A tryptophan on one strand of the target, the catalytic subunit of a bacterial molybdopterin synthase, is the landmark of this site. With a second tryptophan and a phenylalanine, it forms an aromatic surface bordered by acidic residues, and helices 1 and 4 of an 86-residue minibinder lie across it. The structures and binding effects that follow, however plausible, are computed predictions and not measurements.

Target sequence: MKISVQTEDFSLEQESAALRGSRTDIGAMVSFTGLVRDMPPGSLTSMTLEHFPGMAEKQLTNIAKEAERRWPLQDLTVIHRYGTLQPGEQIVLVLTASPHRQAAFEAAAFLMDWLKTDAPFWKKEATTDGESWVDAKAEDDAARDRWKS

Starting binder sequence: SEEDKFISVVVEFMSENGERILNASSEEEKRELRRDFMKLLKKRLSGEERKRFRRYARRLITNKKAQSGKLRRDVAMVLKILMPGQ

Computed backbone of the complex, before any changes:
């Protein structure tokens, strides 16, 4: 598995190729890319992502190991950015690989639902009206809660 | 908002000192963290703002309903370490 918390942008193409390598036993690969969304349109100046150093990588590694425990995953990659991003820039990449498409889809959804609610990343939005910290929405909490056993 | 300003100061401290906070095990390490945090508060906030910050911090530490969302839960967790009598 690859877990990275970084300021640098990433490439889905490069990360997908690296995860596949030369192996021929992967049956399915699922990707998700989170982007900075301009909402309401034309108002967002930037988004600043802060995180808790050390804890972010540790918790990401722990939830990635939980995904590997729940589903027959062959490999996974999670890259999360921090720092100041502009509208349309990439925030996060999740890649999952499995012999089976359902496992690859479910593990990716599981990881993303956790990332939106419990990951120690904090979003500050700058708009024409000022800056504010963004909290998780109730629907995001509900999506995460469906994975509780 | 003023609450967002207060949260921003705590986030700055957490972002700069995260591993120190996680790894602090002795009372001396915790006292050094608290001293450094108070130094940051004096740098970022006026005397009047610091009084309001202390009230806000107490509310976050003691009131579970004030800990709405991941950010405020993380901030409250750190403030319990940095302001233990508050």
């Amino acid at each position: 598995m690859k877990i990275s918390v970084q300021t640098e942008d990433f490439s889905l193409e490069q990360e997908s190729a690296a995860l596949r390598g030369s192996r021929t036993d992967i049956g399915a690969m699922v990707s998700f890319t989170g982007l900075v969304r301009d909402m309401p349109p034309g108002s967002l100046t930037s988004m600043t992502l802060e995180h808790f150093p050390g804890m972010a990588e540790k918790q990401l590694t722990n939830i990635a190991k939980e995904a590997e425990r729940r589903w027959p995953l062959q490999d996974l990659t999670v890259i999360h950015r921090y720092g100041t991003l502009q509208p349309g820039e990439q925030i996060v990449l999740v890649l999952t690989a499995s012999p089976h498409r359902q496992a690859a889809f479910e593990a990716a959804a599981f990881l993303m639902d956790w990332l939106k609610t419990d990951a120690p990343f904090w979003k500050k939005e700058a708009t024409t009206d000022g800056e504010s910290w963004v909290d998780a929405k109730a629907e995001d909490d509900a999506a995460r809660d469906r994975w509780k056993s | 908002s003023e609450e967002d300003k207060f949260i921003s100061v705590v986030v700055e401290f957490m972002s700069e000192n995260g591993e120190r906070i996680l790894n602090a095990s002795s009372e001396e390490e915790k006292r050094e963290l608290r001293r450094d945090f108070m130094k940051l508060l004096k740098k970022r906030l006026s005397g009047e703002e610091r009084k309001r910050f202390r009230r806000y911090a107490r509310r976050l530490i003691t009131n579970k309903k004030a800990q709405s969302g991941k950010l405020r839960r993380d901030v409250a967790m750190v403030l319990k370490i940095l302001m233990p009598g508050q």

The landmark is target Trp122, and its aromatic companions are Trp133 and Phe52. Every mutation is made in the binder, and each mutant is compared with the parent sequence, meaning the best design so far.

We begin with leucine 22 to serine. Leu22 rests against target Phe52, Gly54 and Met55. Predicted affinity comes out flat, and the parent sequence stays. Serine only grazes that patch, but binder Glu19 settles against target Gly54, which may offset the loss.

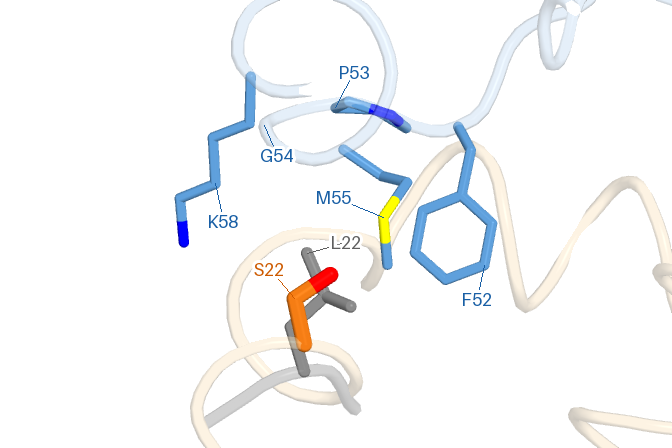
Leucine 22 to serine near target Phe52, Gly54 and Met55, with the old side chain gray, the new one orange and target residues blue. Here and below, any dashes link polar atoms that lie close in one sampled model; the text goes by what most predictions agree on, which may be fewer bonds.

Next come isoleucine 21 to proline, serine 68 to phenylalanine and leucine 71 to aspartate. On the target, Ile21 meets Phe52, Ser68 brushes Asp135, and Leu71 lies against Trp122 and Trp133. This mutant is predicted to be much the weaker binder and is dropped. It cannot be placed reliably on the target. Proline may disrupt helix 1 and aspartate suits an aromatic surface poorly, but the effects cannot be separated.

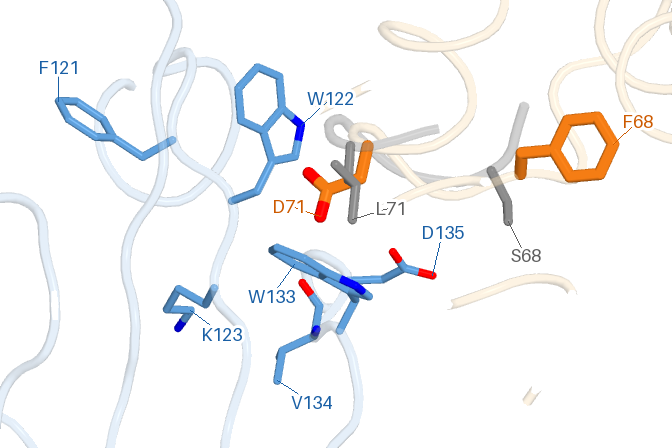
Leucine 71 to aspartate and serine 68 to phenylalanine, with target Trp122, Trp133 and Asp135.

Now take isoleucine 7 to serine, leucine 22 to tryptophan and leucine 71 to glutamate. All replace hydrophobic contacts: Ile7 with target Trp133, Leu22 with the Phe52 patch, and Leu71 with both tryptophans. The computed verdict is strongly destabilizing for binding, so none is kept. No dependable binding mode emerges. An acid at position 71 is again a suspect, though again it has company.

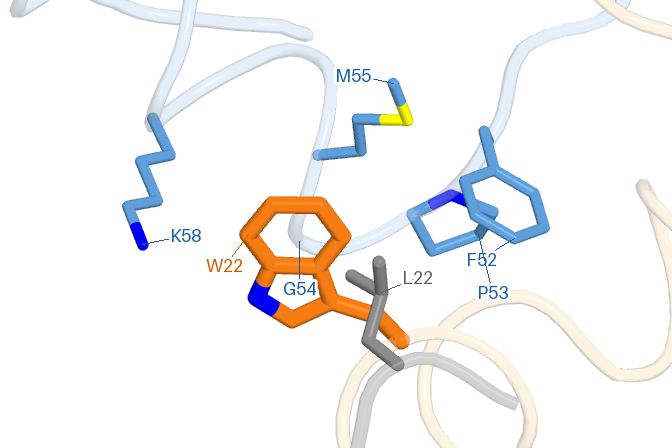
Leucine 22 to tryptophan beside target Phe52, Gly54 and Met55.

Serine 1 to alanine changes a terminal residue with no lasting target contact. Predicted affinity stays level, and the parent sequence stands. Alanine makes no lasting contact either, so the chemistry here probably matters little, although binder Glu19 again meets target Gly54.

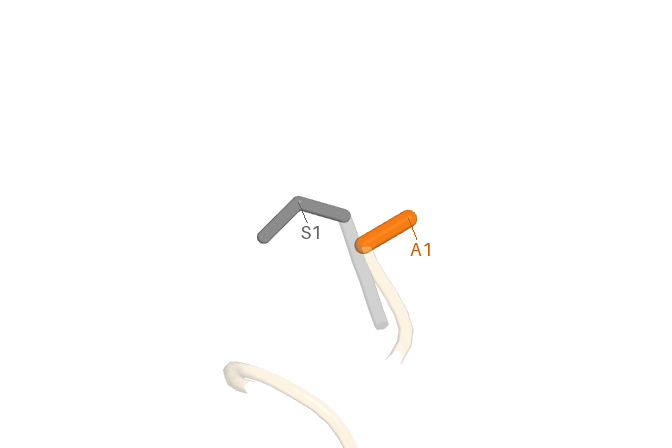
Serine 1 to alanine, with no target residue near enough to draw.

Glycine 18 to glutamine adds a side chain where helix 1 skims target Phe52 and Pro53. The mutation is expected to leave the binder far less able to bind, and it is discarded. The mutant's position on the target becomes uncertain. Glycine may be what lets the helix approach this loop so closely.

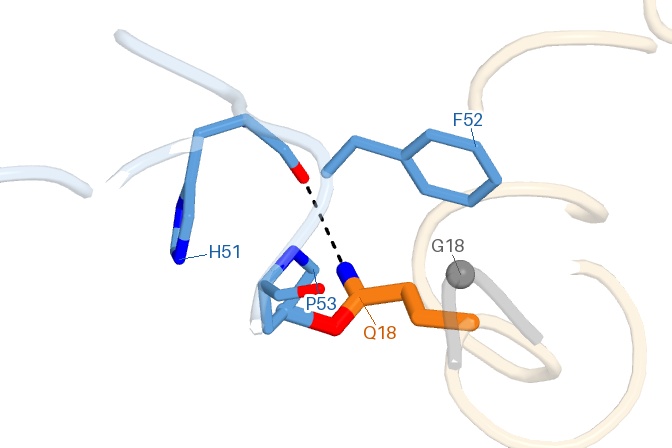
Glycine 18 to glutamine facing target His51, Phe52 and Pro53.

Ile7 leans on target Trp133. Introduce isoleucine 7 to valine and what you get is no real shift in predicted binding, so isoleucine stays. Valine still reaches the ring, suggesting that a smaller branched hydrocarbon is enough.

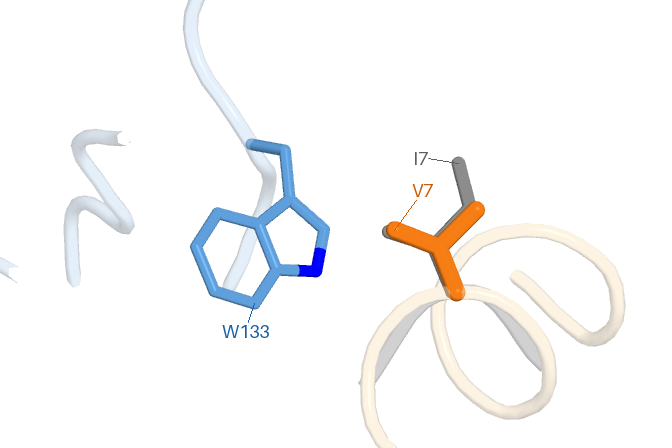
Isoleucine 7 to valine next to target Trp133.

Consider serine 8 to valine, valine 11 to asparagine and aspartate 74 to tyrosine. Ser8 hydrogen bonds to target Trp133, Val11 touches target Glu50 and both tryptophans, and Asp74 contacts and hydrogen bonds to target Trp122. Predicted affinity reads flat, and the set is not adopted. Asn11 hydrogen bonds to target Glu50 and Trp122, while Tyr74 meets target Phe52, Pro120 and Trp122 and bonds to the Asp118 backbone. However, binder Asp4, Ile7 and Val8 largely let go of target Trp133, so gains and losses may cancel.

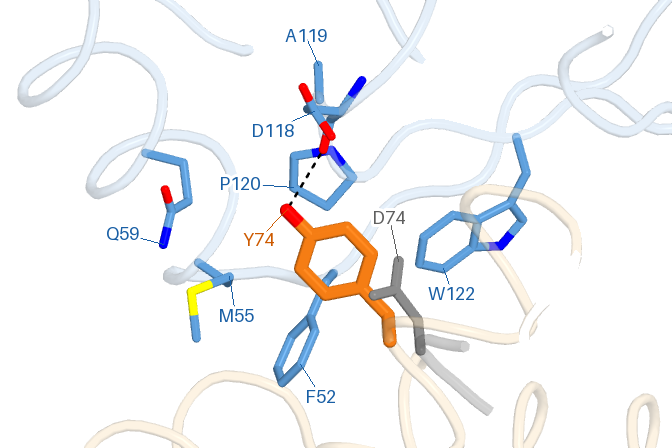
Aspartate 74 to tyrosine among target Phe52, Asp118, Pro120 and Trp122.

Another mutant combines serine 8 to tyrosine, valine 11 to proline and methionine 77 to tryptophan. Ser8 and Val11 both contact target Trp133, while Met77 lightly touches target Phe52 and Met55. It is modelled as a far weaker binder than the parent sequence and is set aside. Its placement is unreliable. A proline within helix 1, crowding by the new rings, or both could be responsible.

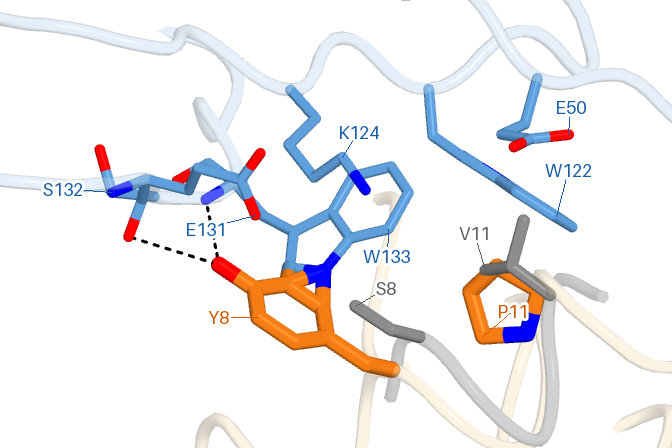
Serine 8 to tyrosine and valine 11 to proline, opposite target Glu50, Trp122 and Trp133.

Glycine 18 to phenylalanine offers a ring where glycine passes close to target Phe52 and Pro53. The predicted effect is destabilizing for binding, though less so than with glutamine, and glycine remains. Again no convincing complex forms in the model. Since a polar and an aromatic side chain both fare poorly, lack of room is the likeliest reason.

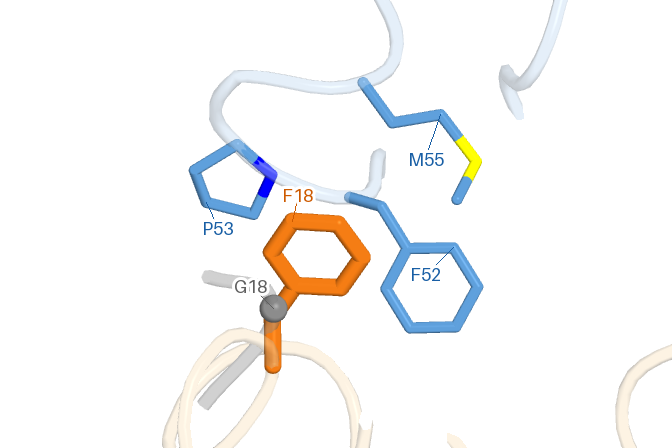
Glycine 18 to phenylalanine near target Phe52, Pro53 and Met55.

In lysine 70 to methionine, the original side chain runs along target Thr117, Asp118 and Ala119 and hydrogen bonds to the Phe121 backbone. Computed affinity holds level, so lysine is retained. Methionine loses that bond but lies against target Ala119 and Pro120, and binder Asp4 gains a bond to the target Trp133 backbone. A positive charge seems dispensable here.

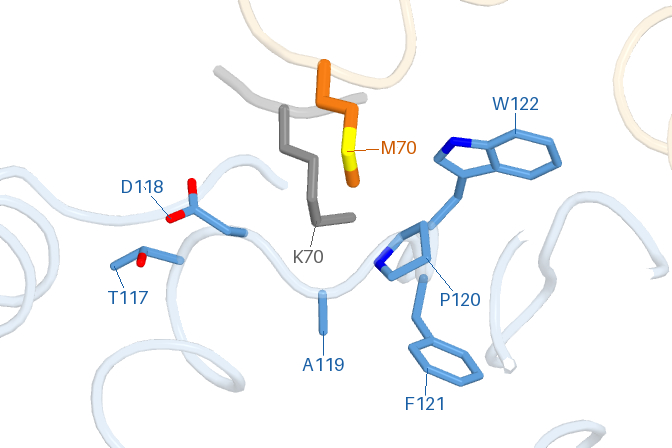
Lysine 70 to methionine along target residues Thr117 to Trp122.

We turn to serine 15 to lysine, glutamate 19 to proline and proline 84 to lysine. Ser15 hydrogen bonds to target Glu50 and the His51 backbone, Glu19 brushes target Pro53 and Gly54, and Pro84 has no stable partner. The mutant is predicted to be just as able to bind, and the parent sequence continues. Lys15 forms a salt bridge with target Glu50, Pro19 meets target Pro53, and Lys84 stays unengaged. The salt bridge may merely replace serine's hydrogen bonds.

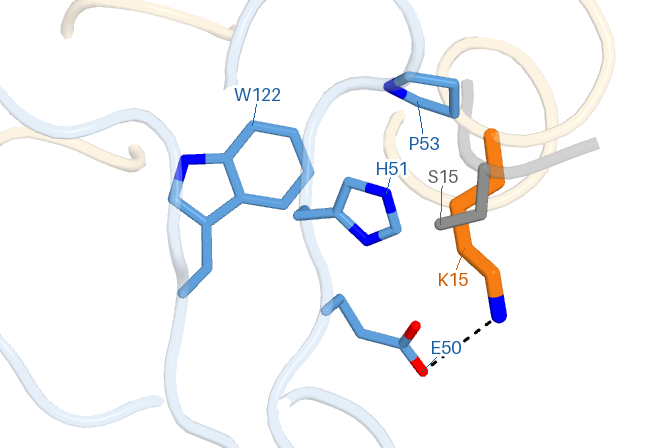
Serine 15 to lysine beside target Glu50 and His51.

Ile7 and Ser8 hold target Trp133, and Lys70 follows the target from Thr117 to Phe121. Introduce isoleucine 7 to phenylalanine, serine 8 to isoleucine and lysine 70 to threonine, and you get a steep decline in predicted binding. The mutant has no trustworthy docked structure and is dropped. Extra bulk beside target Trp133 or threonine's short reach could each contribute.

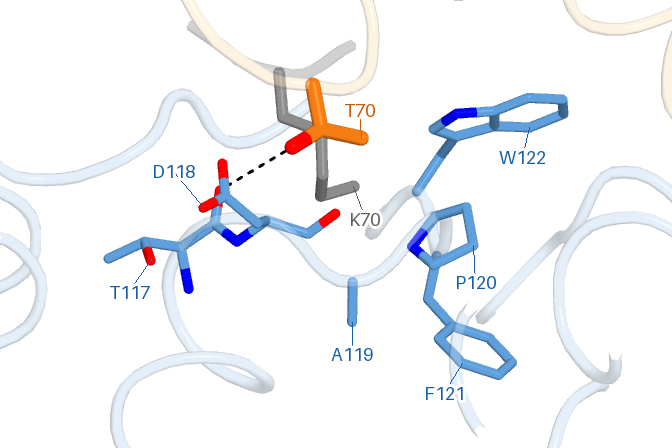
Lysine 70 to threonine near target Asp118, Ala119 and Phe121.

Lysine 70 to arginine keeps the charge of the residue that bonds to the target Phe121 backbone. The affinity prediction is flat, and lysine stays. Arginine instead bonds to target Gln59 and the Asp118 backbone and rests on Pro120, while binder Ser15 loses its bond to target His51. Long side chains apparently have several comparable ways to sit here.

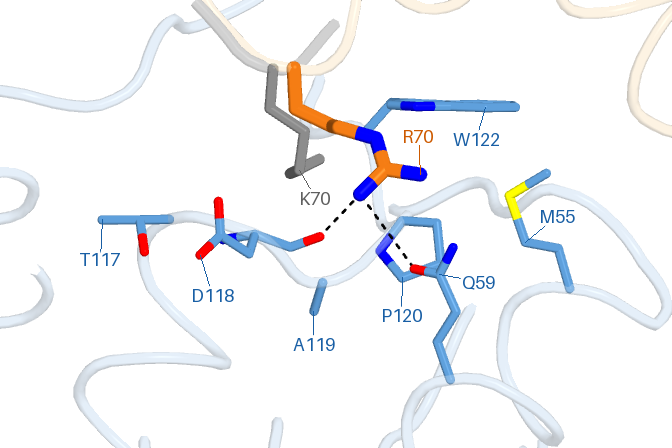
Lysine 70 to arginine with target Gln59, Asp118 and Pro120.

Aspartate 74 to isoleucine replaces a hydrogen-bonding partner of target Trp122 with a hydrocarbon. This mutant is the weaker binder in the prediction and is not kept. Its binding mode is unresolved, but isoleucine cannot make that bond, so hydrophobicity alone is probably insufficient here.

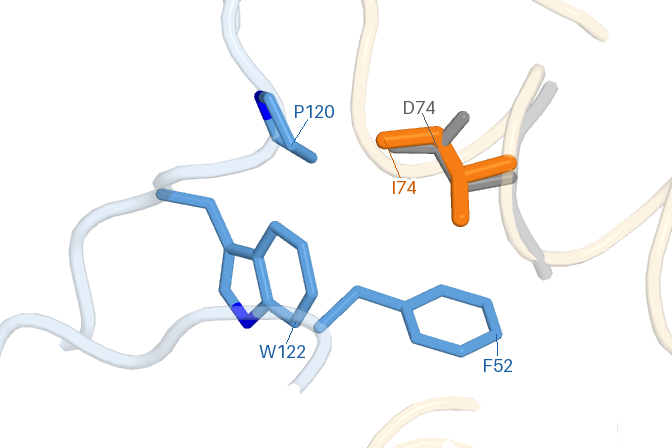
Aspartate 74 to isoleucine beside target Phe52, Pro120 and Trp122.

Now combine aspartate 4 to tyrosine, isoleucine 21 to tyrosine and leucine 71 to phenylalanine. The original residues touch target Trp133, Phe52 and both tryptophans, respectively. The modelled verdict is destabilizing for binding, and the parent sequence stands. No clear docking arrangement emerges. Added rings may overfill the interface, though none can be singled out.

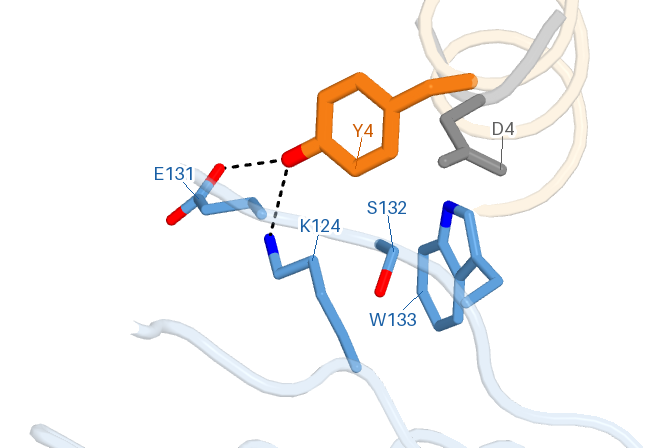
Aspartate 4 to tyrosine near target Lys124, Glu131 and Trp133.

With aspartate 74 to histidine, we return to the residue that contacts and hydrogen bonds to target Trp122. Predicted affinity rises sharply, and this mutant becomes the parent sequence. Histidine keeps a bond to target Trp122, adds one to the Asp118 backbone, and lies against Pro120 and Trp122. Binder Lys70 also gains contact with target Lys116 and a bond to the Leu115 backbone. A compact polar ring seems to supply both packing and hydrogen bonding. Isoleucine offers only packing, and the larger tyrosine, seen only alongside other mutations, lacked the bond to target Trp122.

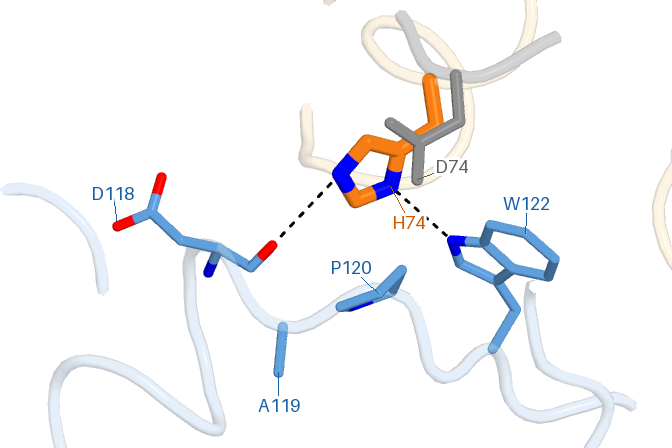
Aspartate 74 to histidine with target Asp118, Pro120 and Trp122.

Serine 68 to lysine alters a loop residue that only brushes target Asp135. The binder is expected to be about as able to bind as its histidine-bearing parent sequence, which is retained. Lysine finds no lasting partner, so an opposite charge nearby evidently does not guarantee a salt bridge.

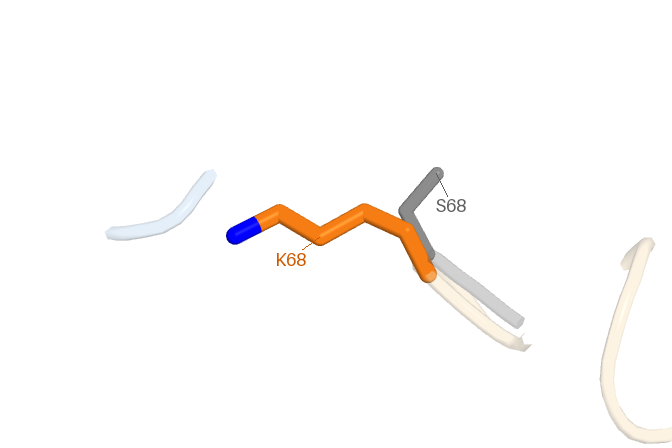
Serine 68 to lysine, with no target residue in drawing range.

In the parent sequence, Ser15 bonds to target Glu50 and the His51 backbone, Leu22 touches target Met55, and Gly69 grazes target Ala136. Introduce serine 15 to glutamine, leucine 22 to isoleucine and glycine 69 to tyrosine, and predicted binding declines, so the set is dropped. Gln15 keeps only the bond to target Glu50, Ile22 covers target Phe52, Gly54 and Met55, and Tyr69 reaches target Asp135 and Lys137. Meanwhile binder Val11 loses contact with target Trp122, and His74 loses its bond to it. New peripheral contacts may not repay a loosened center.

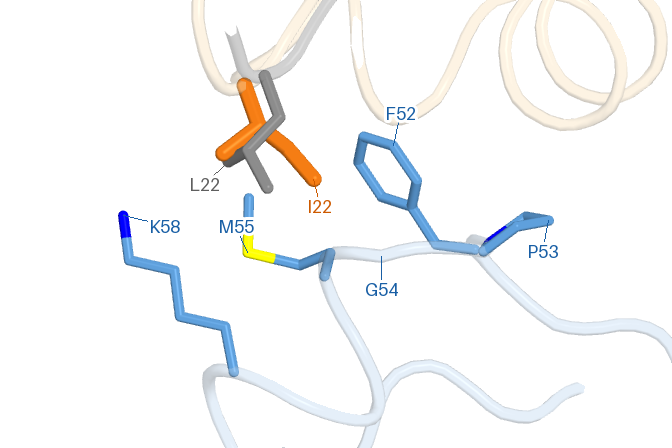
Leucine 22 to isoleucine against target Phe52, Gly54 and Met55.

Take methionine 14 to valine, serine 68 to lysine and arginine 73 to glutamine. Met14 touches target Phe52 and Trp122, and Ser68 brushes target Asp135. Arg73 forms a salt bridge with target Asp118 and bonds to the Thr117 backbone, but sits near the like-charged target Arg144. Predicted affinity is up, and all three mutations are carried forward. Val14 keeps both aromatic contacts, while Lys68 and Gln73 have no lasting partners. Lys68 alone was neutral, which points toward a better fit of valine or relief of charge repulsion. Neither is isolated, and the contacts do not settle the matter.

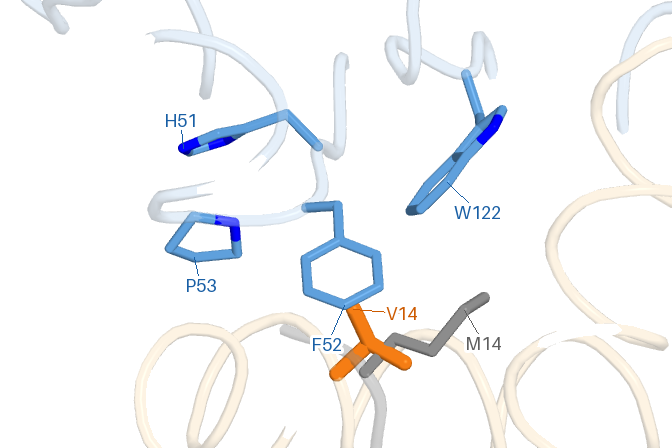
Methionine 14 to valine near target Phe52 and Trp122.

This last mutant is the best design overall, carrying Val14, Lys68, Gln73 and His74. It has a confidently modelled interface and is predicted to bind far better than the starting binder.

Final binder sequence: SEEDKFISVVVEFVSENGERILNASSEEEKRELRRDFMKLLKKRLSGEERKRFRRYARRLITNKKAQKGKLRQHVAMVLKILMPGQ

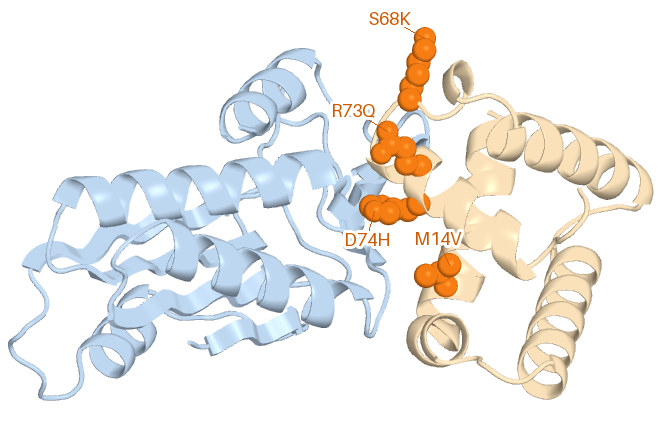
The final complex, with the target pale blue, the binder pale orange and side chains that differ from the start as orange spheres.

For this target, the predictions favor aliphatic side chains against the aromatic surface: binder positions 7, 11 and 71 at target Trp133, positions 11, 14 and 71 at Trp122, and positions 14, 21, 77 and 78 at Phe52. The clearest gain comes from histidine at binder position 74, which both packs and hydrogen bonds at target Trp122. Around this core, the models favor glycine at 18 and a long side chain at 70, and retain hydrogen-bonding serines at 8 and 15 and a salt bridge from binder Arg72 to target Asp135. Binder positions 1, 22 and 68 tolerate some change.

The predictions argue against bulky side chains at binder position 18 and a purely hydrophobic residue such as isoleucine at 74. More tentatively, since the evidence comes from combined mutations, they disfavor acids at 71, prolines at 11 or 21, several large rings added at once, and peripheral contacts gained at the expense of target Trp122.